The target was HNS binding protein.

Target sequence: MAITKRFKVSFEMTVKVDSETEVMIQERILDLARSVRDGESVSAQDKELLVQALTHGADGVVAFAVKQGIRNEIREMGSEHHGEGIKFSPATIREVK

Starting antibody Fv, numbered sequentially along each chain: VH: QVQLQQPGTDLVKPGASVKLSCKASGYFAILALIHWVKQRPGQGLEWIGNIYLSSGKLNQNEKFKNKATLTVDKSSSTAYMHLSSLTSEDSAVYYCAILGRRYNYWGQGTTLTVSS VL: DIVMTQSQKFMSTSVGDRVSVTCKASQNVGNRVAWYQQKPGQSPKALIYSASNRHSGVPDRFTGSGSGTDFTLTISDVQSEDLTEYFCEQSYSLPLTFGGGTKLEIK

Predicted structure:
């Protein structure tokens, strides 16, 4: 008889942004803003990134990047363990204030 | 920090094609503009092009227009470079890199050998 | 394309010396020049950005200077680990272009 169990996993994490990453964030935001101003096509993901930057500044970009990073890490764990009968749902992530 | 991972070597026959990969890791990898650079043995560096991981927006050196095709897989944070119609002149180390004003990260490079 | 010329392919020096590696751009590139160090079998390591600014962690003995078309990387008090290859690069316009390299060798 096969046994199937489901678990809900929760944890908190802290992210600190170094000065080099701050410069990278600023450069990316400026490039996205230029692309929109010049009428260039931007992806839905890039539109959301720009919305976060315009609404919340650098804090919004950091939150966006961390959420994407965690989702990517969870997806990779799912791929590494696919043959073991382990599956992950899409991650639910919120900022703790 | 962003880290760039490349396979170490690839050996291919003339006339074939190859797809080189560059996996970016780190929470901020989605922001990266990935540059591709060629280095033949005993020679300088040649810029092939660049591509944003988040959008696939790219710039490419006209010299490589018919040789190299740059793509991304957003879900795996991986940039790809497809090299076609390989000749011995394509034997080189191929680097991916993030080339910023105050930040600079390089993959370890993939050594491509085209041998008959 | 902007050509970056390093006229000296090889330079002989000794530990403790002061040496200057030069790079000439075929047109004005402002300060949009970087310098890289590359040891055999390794990826390039960035030393200087915007002609004269050291990247984080780069020793003070590395100094960049110049603007426009003529650029210099100066290494004071040369160490044994500095006896390797150096490239300049311009980022003023695409395509990005690199100098042909200068190898520092022991005298």
């Amino acid at each position: 008889m096969a046994i199937t169990k489901r678990f809900k996993v929760s944890f908190e994490m802290t992210v600190k942004v170094d000065s080099e990453t701050e410069v990278m964030i600023q450069e990316r935001i400026l490039d996205l803003a230029r692309s929109v101003r010049d009428g260039e096509s931007v992806s839905a993901q890039d539109k959301e990134l720009l919305v976060q930057a315009l609404t919340h500044g650098a804090d919004g970009v950091v939150a966006f990047a961390v959420k994407q990073g965690i989702r990517n890490e969870i997806r990779e764990m799912g791929s590494e363990h696919h043959g073991e009968g382990i599956k992950f749902s899409p991650a639910t992530i919120r900022e703790v204030k | 920090q962003v880290q760039l991972q490349q396979p170490g070597t690839d050996l291919v026959k003339p006339g074939a094609s190859v797809k080189l990969s560059c996996k970016a890791s780190g929470y901020f990898a989605i922001l990266a503009l990935i540059h591709w650079v060629k280095q033949r043995p005993g020679q300088g560096l040649e810029w092939i092009g660049n591509i944003y991981l988040s959008s696939g927006k790219l710039n490419q050196n006209e010299k490589f227009k018919n040789k190299a095709t740059l793509t991304v897989d957003k879900s795996s944070s991986t940039a790809y470079m497809h090299l076609s119609s390989l000749t011995s002149e394509d034997s080189a180390v191929y680097y991916c890199a993030i080339l910023g004003r105050r930040y600079n990260y390089w993959g370890q490079g993939t050594t491509l050998t085209v041998s008959s | 394309d902007i050509v970056m010329t390093q006229s000296q392919k090889f330079m002989s020096t000794s530990v403790g010396d002061r040496v200057s590696v030069t790079c000439k751009a075929s047109q004005n590139v402002g300060n949009r020049v970087a310098w890289y160090q590359q040891k055999p079998g390794q990826s390039p390591k960035a030393l200087i950005y915007s002609a004269s600014n050291r990247h984080s962690g780069v020793p003070d003995r590395f100094t960049g200077s110049g603007s426009g078309t003529d650029f210099t990387l100066t290494i004071s008090d040369v160490q044994s680990e500095d006896l390797t290859e150096y490239f300049c690069e311009q980022s003023y316009s695409l395509p990005l272009t690199f100098g042909g390299g200068t190898k520092l060798e022991i005298k």

All structures and binding outcomes described here were computed, not measured.

## Variant 1: VH positions 30 and 57

Two VH mutations were made together: I to W at position 30, in CDR-H1, and K to F at position 57, in CDR-H2. Neither original residue had contacts that could be assigned, because the starting antibody could not be placed reliably on the target.

The pair was favored by the calculation, and this variant became the current lead. VH W30 lay against target Q45, L49, F64, A65 and Q68 and formed a hydrogen bond to the backbone of A65. VH F57 rested on target loop residues E40 and S41. Tryptophan offers a broad nonpolar face and a ring NH, a plausible match for a hydrophobic patch with an accessible carbonyl. The gain could not, however, be divided between the mutations.

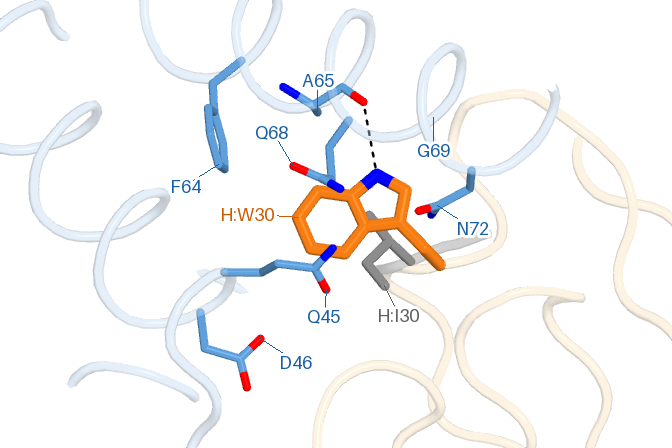
The change from I to W at VH position 30 near target Q45, F64, A65 and Q68, with the old side chain gray, the new one orange and target residues blue. Each close-up shows one of several predicted models, with close polar atoms joined by dashes; the description keeps to bonds found in a majority of the models.

## Variant 2: VH position 100

In CDR-H3, G was changed to F at VH position 100. The glycine had made no lasting contact with the target.

Binding was predicted to weaken greatly, and the mutation was dropped. The model no longer settled on a bound arrangement. In this sequence the loop may have been unable to accommodate a ring, though there were no contacts to confirm that.

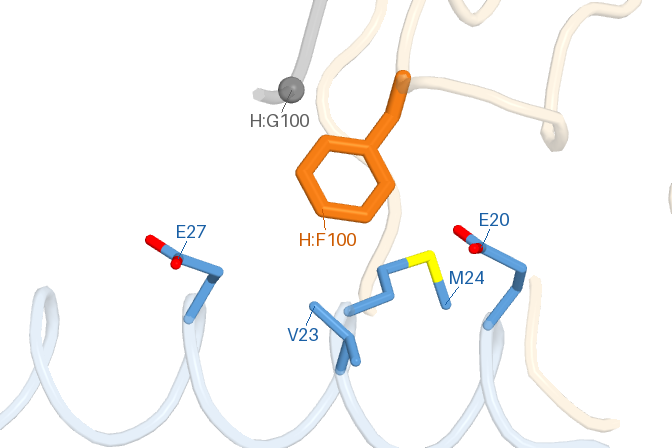
The change from G to F at VH position 100, with target E20, V23, M24 and E27.

## Variant 3: VH position 54

The next mutation was S to Y at VH position 54, in CDR-H2. The serine had hydrogen-bonded to target R28 and D46, and through its backbone to target S43.

The calculation strongly disfavored this variant, so serine stayed. No dependable complex emerged. Tyrosine also has a hydroxyl, but carries it much farther from the backbone, and it probably could not fit the compact polar site that serine had occupied.

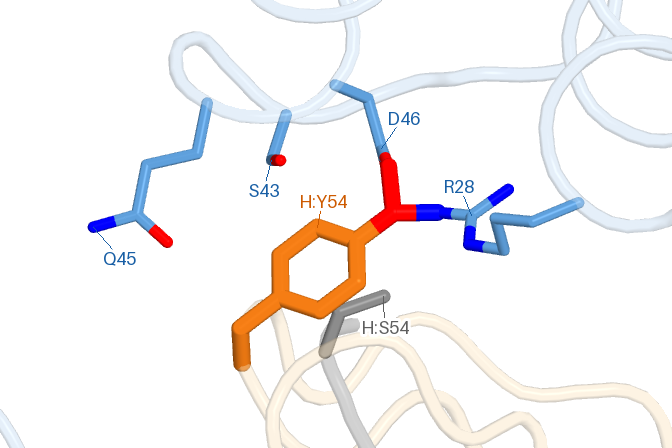
The change from S to Y at VH position 54, with target R28, S43, Q45 and D46.

## Variant 4: VH position 30

Here W was changed to F at VH position 30. The tryptophan had covered target Q45, L49, F64, A65 and Q68 while hydrogen-bonding to the A65 backbone.

By the model, this variant was less likely to bind, and the current lead was kept. Its placement on the target was uncertain. Phenylalanine is smaller and has no ring NH, so the loss suggested that aromatic character alone was insufficient. Size, the hydrogen bond or both may have mattered.

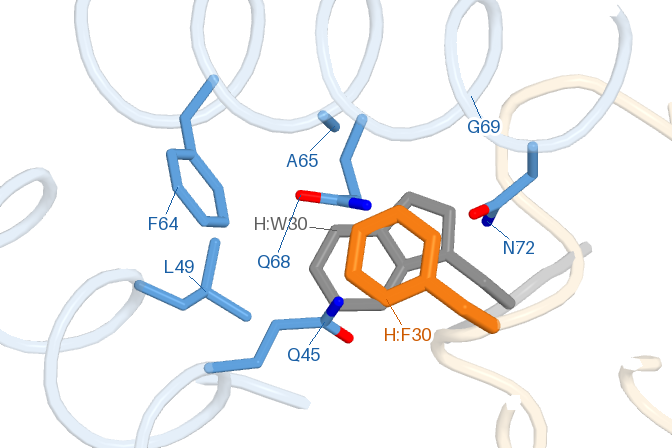
The change from W to F at VH position 30, with target Q45, L49, F64, A65 and Q68.

## Variant 5: VH positions 30 and 103

This variant combined W to I at VH position 30 with Y to F at VH position 103, in CDR-H3. The tryptophan had occupied the patch around target F64 and A65, and the tyrosine had lain along target E20, V23, M24 and E27.

Together they were predicted to weaken binding sharply, and neither was kept. The antibody again lacked a well-defined position. Losing tryptophan was a likely contributor, given variant 4, but the effect of removing the tyrosine hydroxyl could not be separated out.

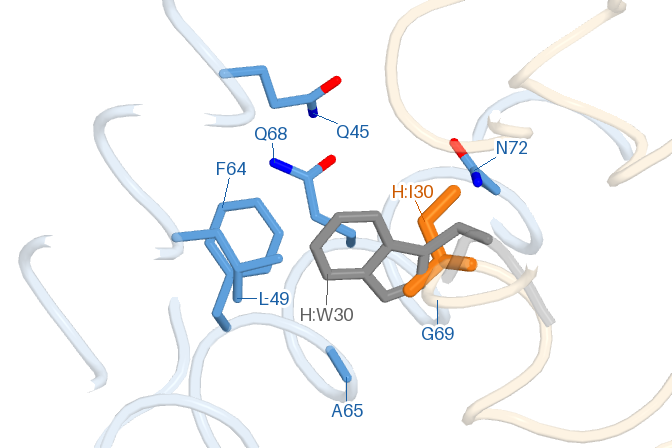
The change from W to I at VH position 30, with target Q45, L49, F64, A65 and Q68.

## Variant 6: VH position 55

At VH position 55, in CDR-H2, S was changed to F. The serine had sat against target V42.

The result was much less likely to bind, by the model, and was set aside. No reliable bound structure was found. Although a neighboring valine might seem to invite a hydrophobic partner, this part of CDR-H2 probably lay too close to the target loop to admit a ring.

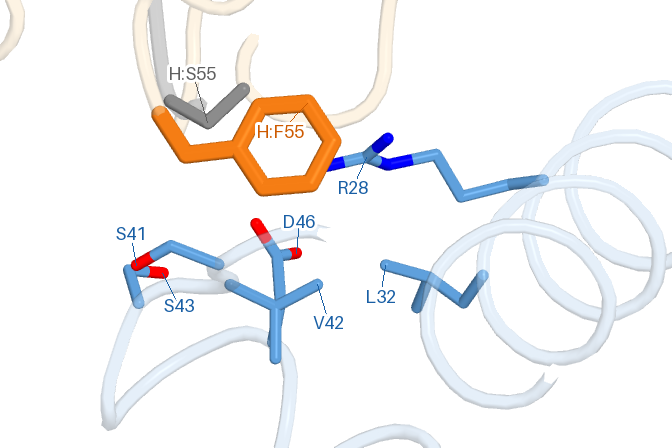
The change from S to F at VH position 55, with target R28, S41, V42, S43 and D46.

## Variant 7: VH position 31

In CDR-H1, L was changed to V at VH position 31, where the leucine had leaned on target R28.

Predicted binding was essentially unchanged, and the current lead retained leucine. The valine touched target M24 as well as R28, and VH R101 gained a salt bridge to target E27. Either aliphatic side chain seemed adequate here, and the added contacts brought no evident benefit.

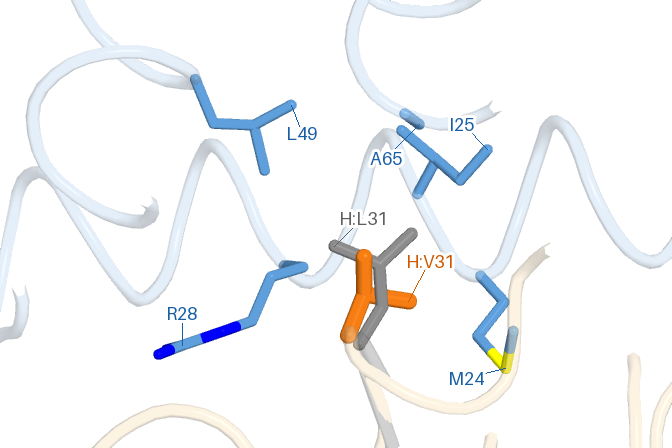
The change from L to V at VH position 31, with target M24, I25 and R28.

## Variant 8: VH position 27

Also in CDR-H1, Y was changed to V at VH position 27. The tyrosine had reached target M13, V15, I70 and E73.

This mutation was predicted to strengthen binding, and it entered the current lead. The valine nestled against target V66 and G69, while VH R101 formed a salt bridge with target E27. Because glycine leaves a shallow hollow on a helix, a short branched side chain may have let CDR-H1 seat more comfortably. The salt bridge was a less convincing explanation, having appeared without benefit in variant 7.

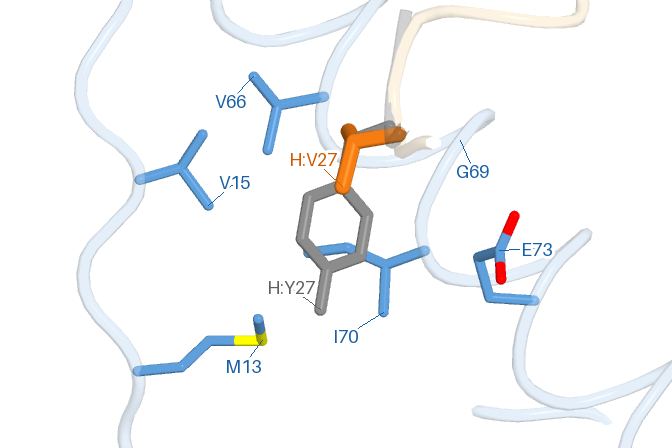
The change from Y to V at VH position 27, with target M13, V15, V66, G69, I70 and E73.

## Variant 9: VH position 27

Next, V was changed to F at VH position 27, replacing the side chain that had met target V66 and G69.

The calculation disfavored the change, and valine remained. Phenylalanine contacted target M13, V15, G69 and I70, much as tyrosine had, and lost V66. Since both rings fared worse than valine, bulk or shape was a likelier problem than the tyrosine hydroxyl.

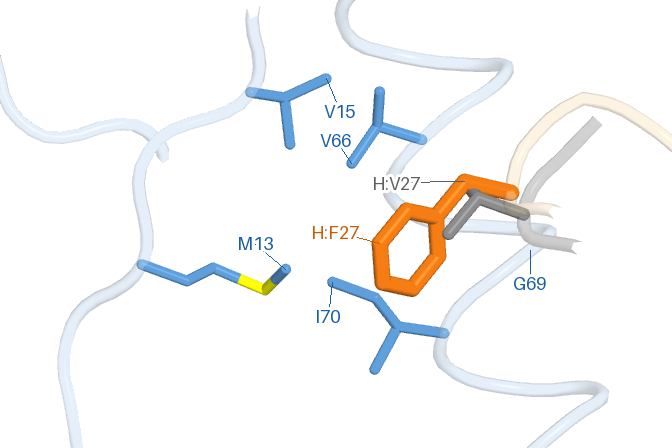
The change from V to F at VH position 27, with target M13, V15, V66, G69 and I70.

## Variant 10: VL position 56

In CDR-L2, S was changed to G at VL position 56. The serine had only grazed target E20.

The model rated the variant about level with the current lead, which was retained. Glycine made similarly marginal contact with target E20, suggesting that the serine side chain contributed little at this edge of the interface.

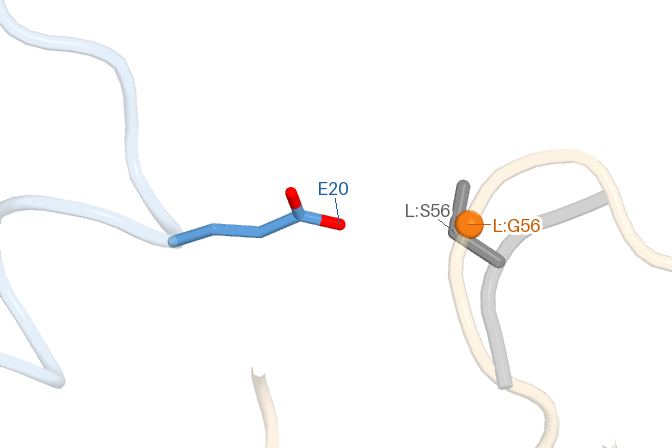
The change from S to G at VL position 56, with target E20.

## Variant 11: VH position 100

The mutation of G to F at VH position 100 was now made in a sequence carrying VH V27. The glycine still had no persistent target contact.

This variant was more likely to bind, by the model, and became the current lead. The ring lay across target M24, E27, R28 and D31. VH L31 and R101 gained backbone hydrogen bonds to target R28 and E27, respectively, and VH F57 was in contact with target S41. Meanwhile, VH S54 lost its backbone bond to target S43, and VH R101 lost its salt bridge.

The ring probably filled vacant space over the methionine and the nonpolar stems of the charged residues. This sequence differed from variant 2 only at VH position 27, so the value of F100 depended on that position. Valine there may have shifted the antibody enough to make room.

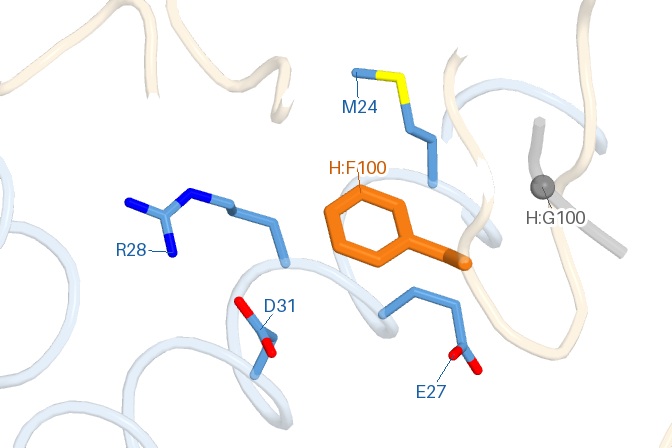
The change from G to F at VH position 100, with target M24, E27, R28 and D31.

## Variant 12: VL position 32

In CDR-L1, R was changed to Y at VL position 32. The arginine had not engaged the target consistently.

Weaker binding was predicted, and the mutation was discarded. Tyrosine did not engage the target either, but VH S55 lost contact with target V42. The effect was presumably indirect, and the contacts did not reveal its cause.

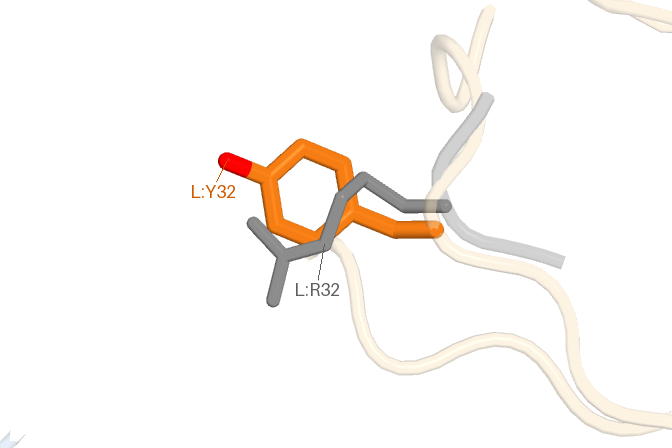
The change from R to Y at VL position 32, with no target residue near enough to show.

## Variant 13: VH position 52

At VH position 52, in CDR-H2, Y was changed to N. The tyrosine had rested against target R28 and hydrogen-bonded to target D31 and R34.

This variant was heavily disfavored by the calculation, leaving the current lead in place. It yielded no trustworthy complex. Asparagine can form hydrogen bonds, but it probably lacked both the reach to those partners and a broad face to set against the arginine.

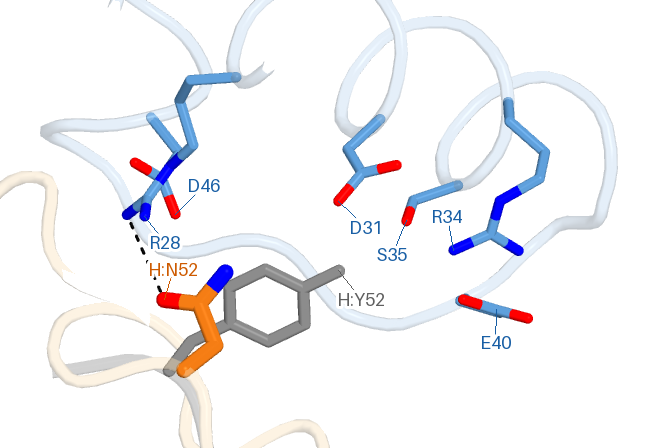
The change from Y to N at VH position 52, with target R28, D31 and R34.

## Variant 14: VL position 55

In CDR-L2, H was changed to Y at VL position 55. The histidine had made no sustained contact with the target.

The calculation favored tyrosine, and this variant took over as the current lead. The new residue also lacked steady contact, so the interface did not explain the gain. Better support for neighboring CDR-H3 was one untested possibility.

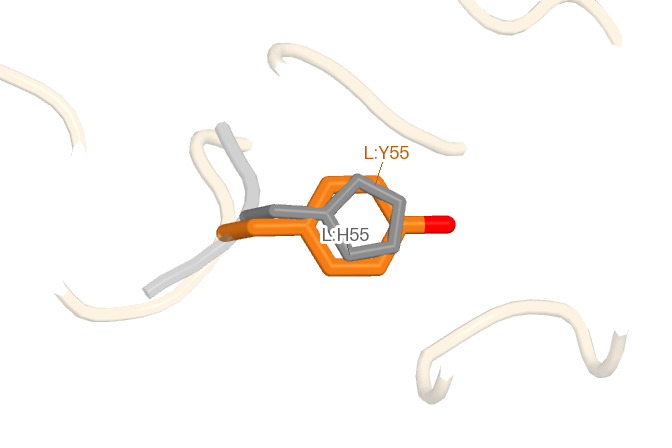
The change from H to Y at VL position 55, with no target residue near enough to show.

## Variant 15: VH position 100

Here F was changed to V at VH position 100, where the ring had spanned target M24, E27, R28 and D31.

Predicted binding fell steeply, so phenylalanine was kept. Valine reached only target E27. Hydrogen bonds were lost from the VH L31 backbone to target R28, from VH Y52 to target R34 and from VH R102 to target Q26. The restored salt bridge between VH R101 and target E27, and a new contact between VH Y103 and target T21, did not compensate. With VH V27 present, the ring apparently both covered the helix and helped position nearby residues.

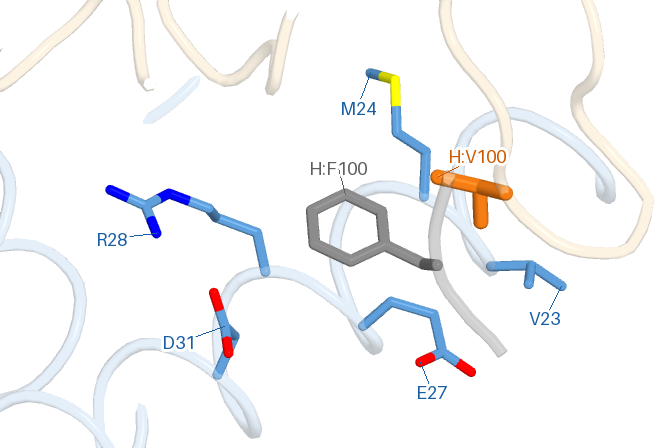
The change from F to V at VH position 100, with target M24, E27, R28 and D31.

## Variant 16: VH position 26

In CDR-H1, G was changed to Y at VH position 26. The glycine had only brushed target E73.

By the model, binding became far less likely, and the mutation was not adopted. The antibody could not be positioned with any certainty. Glycine permits backbone angles that other residues resist, so tyrosine may have distorted the loop or simply crowded the target.

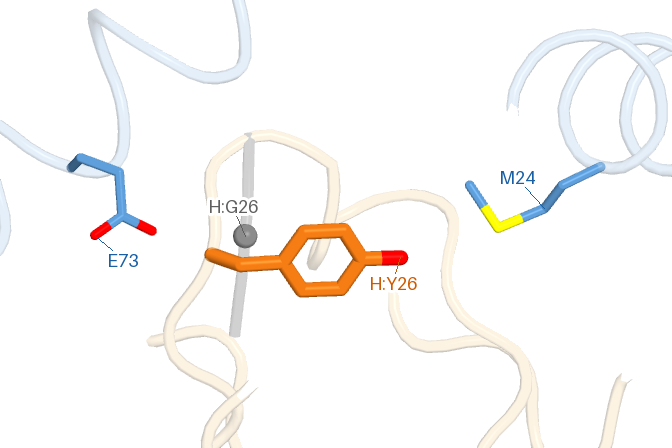
The change from G to Y at VH position 26, with target M24 and E73.

## The final design

The best design was variant 14, which had a confidently modelled interface and was predicted to bind far better than the starting antibody. It carried VH V27, W30, F57 and F100, together with VL Y55.

Final sequence: VH: QVQLQQPGTDLVKPGASVKLSCKASGVFAWLALIHWVKQRPGQGLEWIGNIYLSSGFLNQNEKFKNKATLTVDKSSSTAYMHLSSLTSEDSAVYYCAILFRRYNYWGQGTTLTVSS VL: DIVMTQSQKFMSTSVGDRVSVTCKASQNVGNRVAWYQQKPGQSPKALIYSASNRYSGVPDRFTGSGSGTDFTLTISDVQSEDLTEYFCEQSYSLPLTFGGGTKLEIK

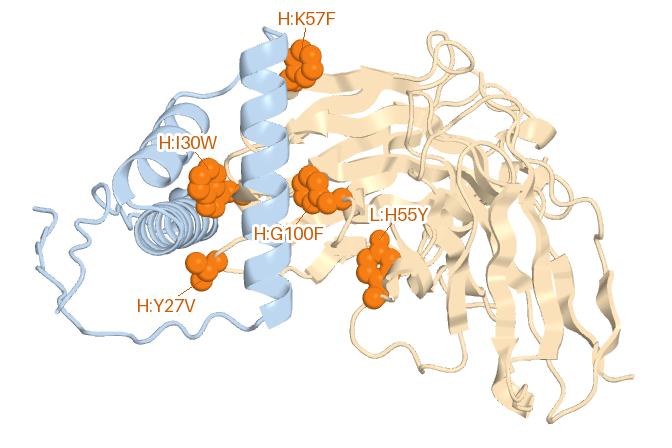
The final complex, with the target pale blue, the antibody pale orange and side chains that differ from the start as orange spheres.

## What the predictions favored

The modelled interface was carried by VH. In CDR-H1, the predictions favored W30, whose large ring covered the patch around target L49, F64 and A65 and could donate a hydrogen bond. They preferred a small aliphatic residue at VH position 27, against target V66 and G69, and accepted L or V at VH position 31. VH F28, never varied, lay in a largely hydrophobic site formed by target V15, V17, T21, I25, A65 and V66.

Along the target helix bearing M24, E27, R28 and D31, they favored the ring of VH F100, provided VH V27 was present, and the long, hydrogen-bonding VH Y52. Beside these, small serines suited VH positions 54 and 55, near target D46 and V42. VH F57 and Y103 also made contact, as did VH R102 and K23 through salt bridges to target E27 and E76, but none was tested alone. Away from direct contact, VL Y55 and R32 were preferred to the alternatives tried.

The predictions argued against aromatic rings at VH positions 26, 27, 54 and 55, and against smaller replacements for VH W30, Y52 and F100. Bulk was favored only where there appeared to be room for it, and that room could depend on a residue in another loop.